# Nanobody variants against *Candidatus* Liberibacter solanacearum lysozyme

Target lysozyme: MAITEQQADDLLKWDVSKCLSQVFTVSPILIHAGENRISAIGDFVFNFGIGRYRASALRKCVDAEDWVTASHEIRKWVFAGGKKLNGLVLRGEVEAELLLKN

Starting nanobody (both chains numbered sequentially): EVQLLESGGGEVQPGGSLRLSCAASGFTLSDYIASWYRQAPGKQREWVSTILVDGVTFYAESVKGRFTISRDNAKNTLYLQMSSLRAEDTAVYYCATSLVSLIGGRFIFVAMYWGQGTLVTVKP

Predicted structure:
């Protein structure tokens, strides 16, 4: 059954909010780390899931506020099904830049 | 026109309570992440509390257990219930809202609004 554009918009807002809730629960430092850093980690978790973030070296860097090392760690996440995907590479570059701007 | 209007500030004795309100107009508050911040004289602005679109709440360690953030969607109003107030809670309190959306697969802050502030003074 097709959903309306309004229903699709509402589902997206809810998904974004759930993702941010998971992120802030695991790494509370992000609540006030600035929009760029929230965007980078939120985007990462939206793509890879909170479980992988929680267990990652990236999370440790974020919790230590080591944004330079975090930018290197976030770039490493480029594989899906054992293949390096260009879309994931581009995602990681954008996220890494965001981590360093704030 | 978008507006956030804080009220409920005033003078209170230590251990007392106040409820701050932040009335939103020109947008639907429940679509936004909503926060309270405070700024004491001579200090940098400090985050106090946040409520997410889905209703999950977060608090700064300094206020946890004493302050409660809530939202009344019918009144389009954000609240901060403050209890067990201390001298260090003296500050101008601001409400702020932001909208985060996925644009091109990225979380992007789309809009940020701030209120004018309401003064809370906890007498020595």
């Amino acid at each position: 059954m097709a959903i309306t554009e309004q229903q699709a918009d509402d589902l997206l807002k809810w998904d974004v909010s759930k993702c941010l809730s998971q992120v802030f629960t695991v790494s509370p430092i992000l609540i006030h780390a600035g929009e760029n850093r929230i965007s980078a980690i939120g985007d990462f978790v939206f793509n890879f899931g909170i479980g992988r973030y929680r267990a990652s070296a990236l999370r440790k860097c974020v919790d230590a506020e080591d944004w330079v090392t975090a930018s290197h760690e976030i770039r490493k996440w480029v594989f899906a099904g054992g293949k390096k995907l260009n879309g994931l590479v581009l995602r990681g570059e954008v996220e890494a830049e965001l981590l360093l701007k704030n | 026109e978008v507006q956030l209007l804080e009220s409920g500030g005033g003078e209170v004795q230590p251990g007392g309570s106040l409820r701050l309100s932040c009335a939103a107009s020109g947008f639907t508050l429940s679509d936004y992440i909503a926060s309270w911040y405070r700024q004491a004289p001579g200090k940098q602005r400090e985050w106090v509390s946040t409520i997410l679109v889905d209703g999950v709440t977060f608090y700064a360690e300094s206020v946890k257990g004493r302050f409660t953030i809530s939202r009344d969607n019918a009144k389009n109003t954000l609240y901060l219930q403050m209890s067990s107030l201390r001298a260090e809670d003296t500050a101008v309190y601001y409400c702020a809202t932001s909208l985060v959306s996925l644009i091109g697969g990225r979380f992007i802050f789309v809009a940020m609004y701030w209120g004018q502030g309401t003064l809370v003074t906890v007498k020595p």

All structures and binding outcomes were predicted by computer, and none was measured.

## Val53Ile/Phe109Leu

Val53Ile in CDR2 with Phe109Leu in CDR3 reduced predicted binding relative to the starting design, which remained the incumbent. Val53 had formed a backbone hydrogen bond with target Ser17, and Phe109 had rested against target Glu35 and Ile38. The candidate could not be placed reliably, and neither replacement could be singled out.

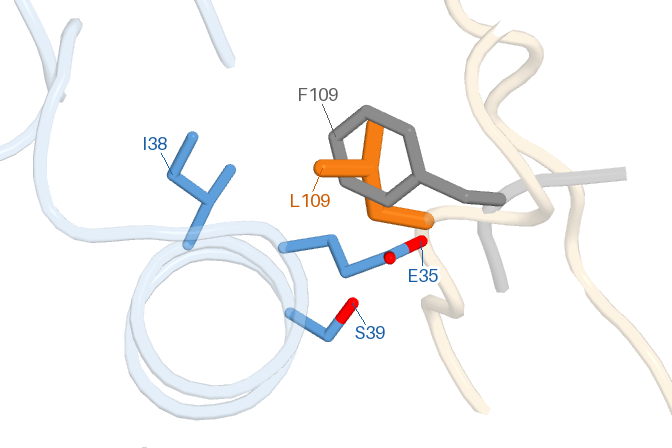
Phe109Leu, with the old side chain gray, the new one orange, and target Glu35, Ile38 and Ser39 blue. In every panel, a dashed line is a polar contact in that particular model; the text follows the consensus of the predictions, so the two can differ.

## Val53Tyr/Leu102Ser/Phe107Ser

Combining Val53Tyr with the CDR3 replacements Leu102Ser/Phe107Ser was expected to reduce affinity. Leu102 had touched target Leu12 and Phe46, while Phe107 had covered a helical patch including Val16, Cys19, Leu20, Gly42 and Phe46. No dependable complex emerged. Small polar serines probably left this nonpolar surface uncovered, although the tyrosine may also have contributed.

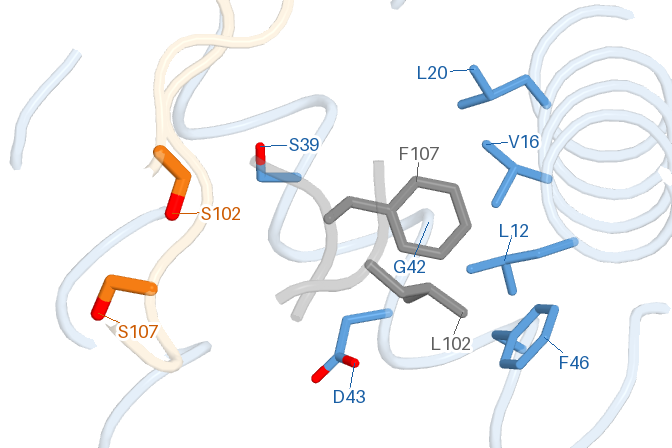
Phe107Ser and Leu102Ser overlaid on the incumbent's pose, near target Leu12, Val16, Leu20 and Phe46.

## Phe58Leu

The CDR2 replacement Phe58Leu was expected to give a weaker binder. The ring had lain against target Phe24 and Ile31. The candidate's orientation was uncertain, but leucine may have been too small to span those side chains.

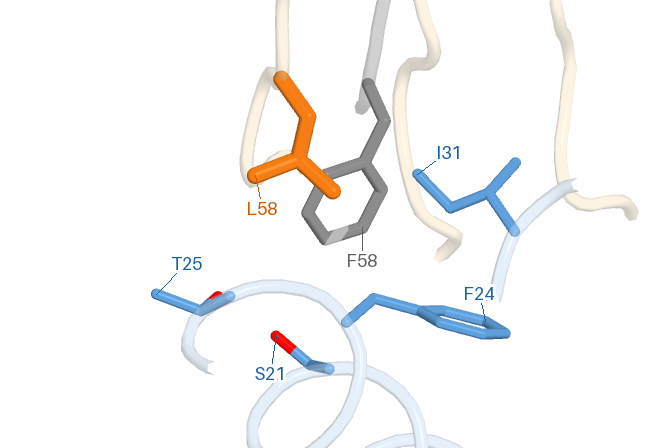
Phe58Leu beside target Ser21, Phe24, Thr25 and Ile31.

## Phe107Trp

Predicted binding was reduced by Phe107Trp. Besides its nonpolar contacts, Phe107 had made a backbone hydrogen bond to target Ser39. No reliable arrangement was found with tryptophan, suggesting that the larger ring fitted poorly against the helices.

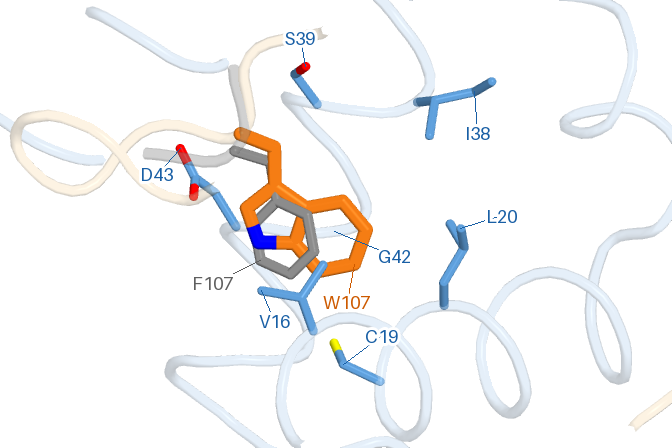
Phe107Trp among target Val16, Cys19, Leu20, Ser39 and Gly42.

## Ser98Lys/Val100Ile/Leu102Pro

Ser98Lys/Val100Ile/Leu102Pro, all in CDR3, greatly reduced predicted binding. Ser98 had lacked a stable contact, Val100 had met target Val16 and Leu20, and Leu102 had met Leu12 and Phe46. The new interface was unresolved. Proline restricts the backbone and may have distorted the loop, but it was not tested alone.

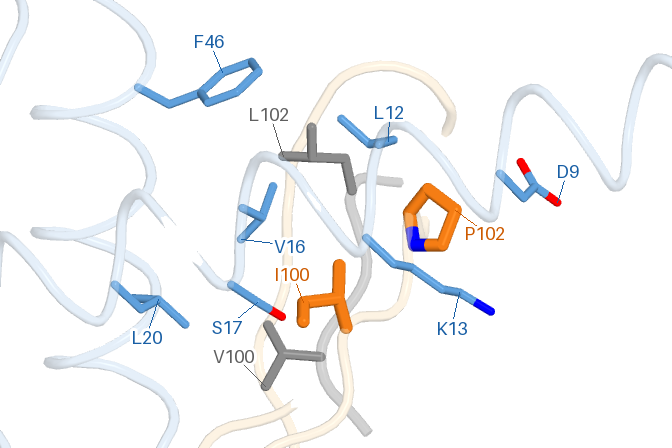
Val100Ile and Leu102Pro near target Leu12, Val16, Leu20 and Phe46.

## Asp54Ser/Val56Ala

In CDR2, Asp54Ser/Val56Ala was expected to lower affinity. Asp54 had contacted target Trp14 and Ser17, and Val56 had contacted Ser21. Shortening both side chains plausibly loosened the fit along this helix, though no trustworthy structure was available to show it.

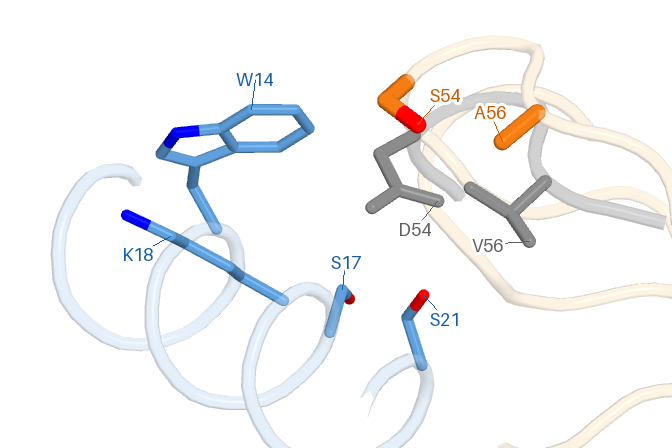
Asp54Ser and Val56Ala alongside target Trp14, Ser17, Lys18 and Ser21.

## Phe58Thr

With Phe58Thr, predicted binding was reduced, and the candidate had no well-defined placement. Like leucine, threonine lacks the broad, flat ring that had met target Phe24 and Ile31. Together, the two results suggested a preference for an aromatic side chain here.

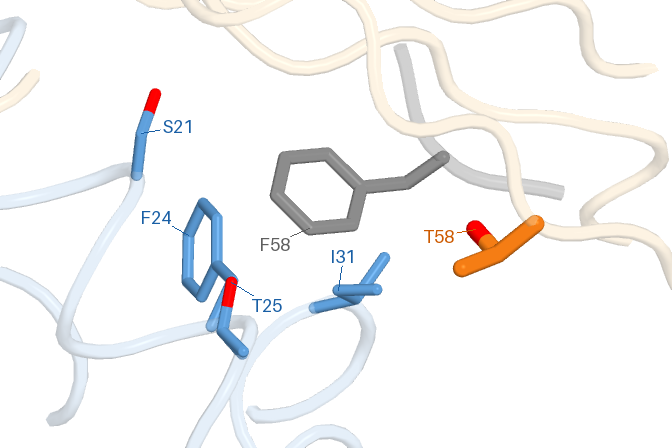
Phe58Thr facing target Ser21, Phe24, Thr25 and Ile31.

## Asp31Thr/Leu52Val

Asp31Thr in CDR1 with Leu52Val in CDR2 left predicted binding essentially unchanged. Thr31 lost the salt bridge to target Lys13, while the shorter Val52 kept target Ser21 and Phe24 but no longer reached Leu20. The lost contacts appeared dispensable in this combination. The starting design remained the incumbent.

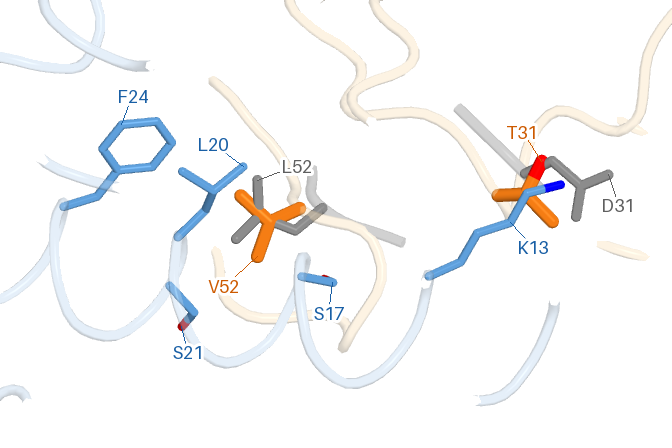
Leu52Val and Asp31Thr with target Lys13, Leu20, Ser21 and Phe24.

## Asp54Asn

Asp54Asn improved predicted binding, and this candidate became the incumbent. Asn54 preserved the contacts with target Trp14 and Ser17, including the backbone hydrogen bond to Ser17, and added another hydrogen bond to that serine. Binder Phe58 also gained contact with target Ser21. Unlike aspartate's carboxylate, an amide can donate hydrogen bonds, which may have suited this polar stretch.

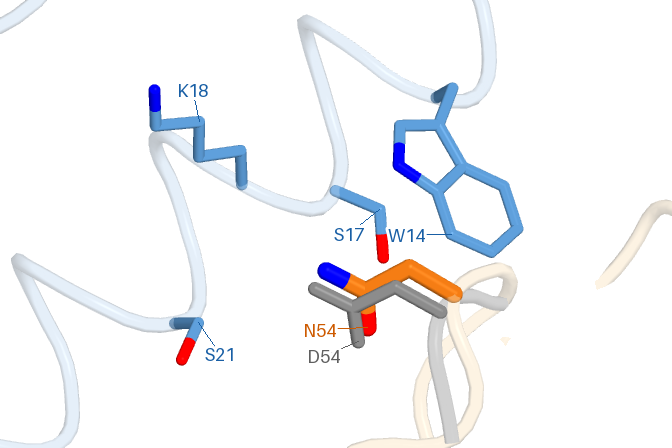
Asp54Asn next to target Trp14, Ser17, Lys18 and Ser21.

## Met112Ser

The CDR3 replacement Met112Ser was expected to enhance affinity and was carried forward. Methionine had made no persistent contact, whereas Ser112 hydrogen-bonded to target Glu35, probably offering the carboxylate a better partner. Binder Phe107 meanwhile exchanged its packing against target Asp43 for a backbone hydrogen bond.

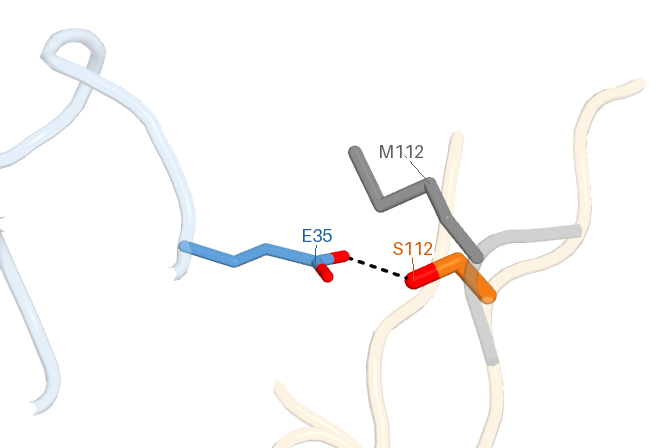
Met112Ser and target Glu35.

## Arg106Tyr

Predicted binding was about the same with Arg106Tyr in CDR3, so the incumbent was retained. Tyrosine kept arginine's contacts with target Asp43 and Val94 and added Arg91. Binder Gly105 gained a backbone hydrogen bond to that same Arg91, and binder Leu102 reached target Val16. The added contacts brought no evident benefit.

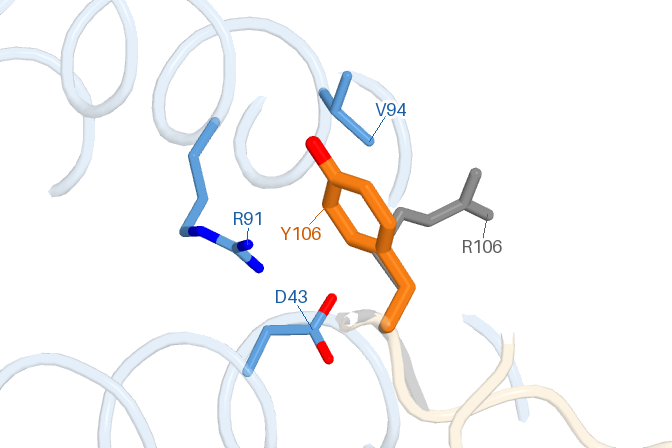
Arg106Tyr near target Asp43, Arg91 and Val94.

## Leu52Arg/Ile108Arg

The Leu52Arg/Ile108Arg candidate was expected to be a much weaker binder. Leu52 had sat against target Leu20, Ser21 and Phe24, while Ile108 in CDR3 had no consistent partner. No credible complex was obtained. A long, charged side chain at position 52 probably suited that largely nonpolar patch poorly, but an effect of Arg108 could not be excluded.

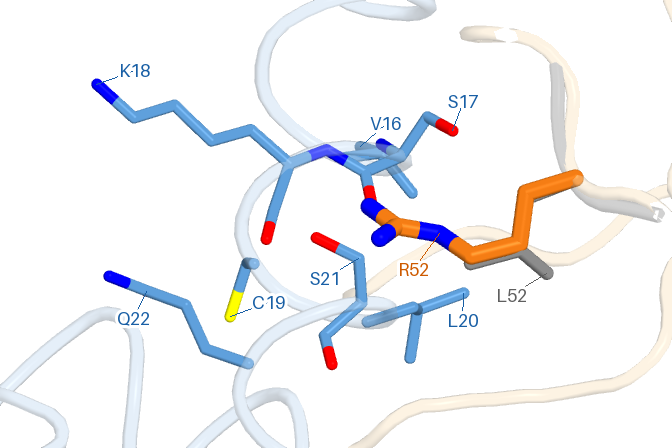
Leu52Arg superimposed on the incumbent's pose, beside target Ser17, Leu20 and Ser21.

## Phe109His

Phe109His sharply reduced predicted binding. Phenylalanine had leaned on target Glu35 and Ile38, and with histidine the binding geometry became uncertain. The smaller, more polar ring presumably covered this surface less well. A need for a large nonpolar ring would also fit the earlier candidate containing Leu109.

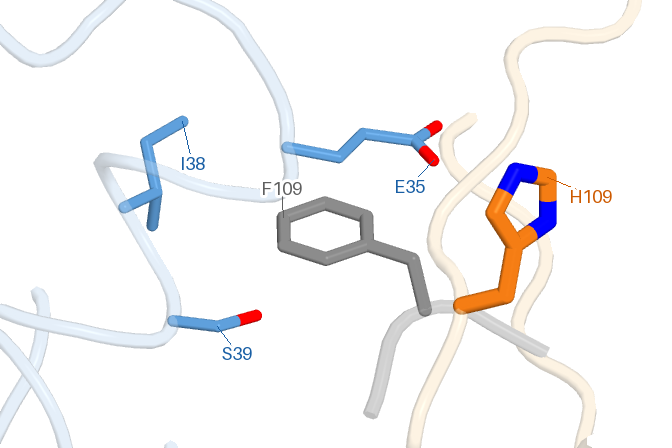
Phe109His overlaid on the incumbent's pose, with target Glu35, Ile38 and Ser39.

## Ile33Met/Val100Ile

Predicted binding improved with Ile33Met in CDR1 and Val100Ile in CDR3, and both entered the incumbent. Ile33 had only grazed target Leu20, whereas Met33 lay against Phe24. Ile100 retained valine's contact with target Val16, and binder Asn54 gained a hydrogen bond to target Ser21. Fuller nonpolar packing was a plausible cause, but the replacements' contributions were not separated.

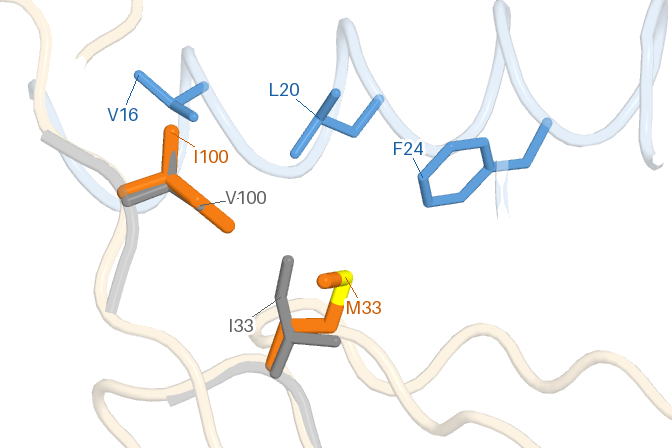
Val100Ile and Ile33Met near target Val16, Leu20 and Phe24.

## Arg106Tyr on the Met33/Ile100 background

Repeated on this incumbent, Arg106Tyr left predicted binding effectively unchanged and was not adopted. Tyrosine traded target Asp43 for Arg91 and kept Val94. Binder Gly105 again formed a backbone hydrogen bond to target Arg91, while binder Asn54 lost its bond to target Ser21. These gains and losses may have offset each other.

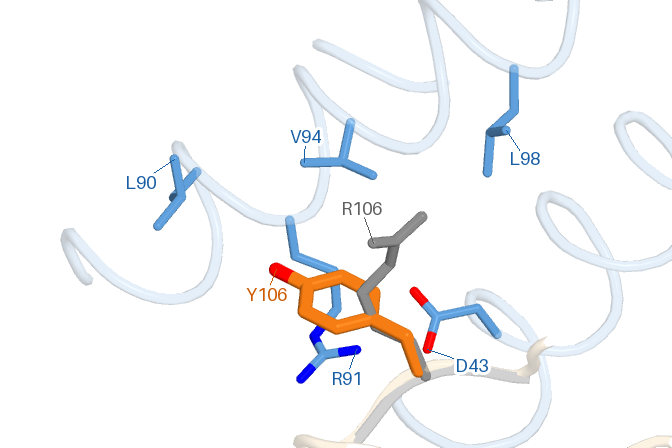
Arg106Tyr among target Asp43, Leu90, Arg91, Val94 and Leu98.

## Met33Ile/Ser98Lys/Ser101Lys

The Met33Ile/Ser98Lys/Ser101Lys candidate was expected to be a stronger binder and replaced the incumbent. Ser98 had scarcely reached target Glu35, but Lys98 lay against it and formed a salt bridge, while binder Ser112 lost its hydrogen bond there. Lys101, also in CDR3, found no regular partner, like the serine before it. The restored Ile33 gave up target Phe24 and again brushed Leu20.

Elsewhere, binder Ile100 shifted from target Val16 to Leu20, Leu102 regained target Leu12, and Asp31 lost its packing against target Lys13 but kept the salt bridge. The new charge pair was the likeliest source of the gain, although it was not isolated. Because Lys98 and Ile100 were tolerated together here, proline became the more probable cause of the earlier Ser98Lys/Val100Ile/Leu102Pro result.

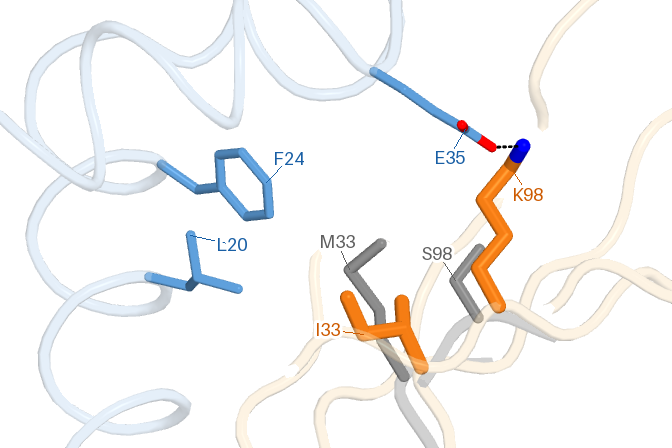
Ser98Lys and Met33Ile with target Leu20, Phe24 and Glu35.

## Asp54Asn/Ser98Lys/Val100Ile/Ser101Lys/Met112Ser

The last candidate, carrying these five net replacements, ranked highest overall, with predicted binding greatly improved over the start and a confidently modelled interface.

Final nanobody: EVQLLESGGGEVQPGGSLRLSCAASGFTLSDYIASWYRQAPGKQREWVSTILVNGVTFYAESVKGRFTISRDNAKNTLYLQMSSLRAEDTAVYYCATKLIKLIGGRFIFVASYWGQGTLVTVKP

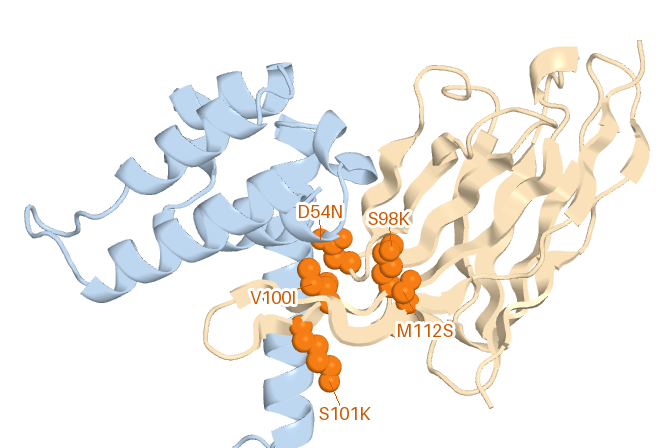
The final complex, with the target pale blue, the binder pale orange, and side chains that differ from the start as orange spheres.

## What the predictions favored

The predictions favored a nonpolar core against the target's helices. Binder Phe107 covered the patch around target Val16, Leu20 and Phe46, Phe58 met target Phe24 and Ile31, and Phe109 met target Glu35 and Ile38. Phenylalanine was preferred to every alternative tried at these positions. Aliphatic side chains at binder positions 52, 100 and 102 extended the core, and framework Trp47, never varied, lay against target Ile31 and His32.

Around this core, the favored binder had an amide at position 54 for target Ser17 and a partner for target Glu35, either a hydroxyl at 112 or, in the best candidate, a lysine at 98. Binder positions 31 and 106 appeared more tolerant.

The predictions argued against shrinking, enlarging or adding polarity to the phenylalanines in the ways tested. Less certainly, because the replacements came in combinations, they also disfavored proline or serine at 102, arginine at 52 or 108, added bulk at 53, and shorter side chains at 54 and 56.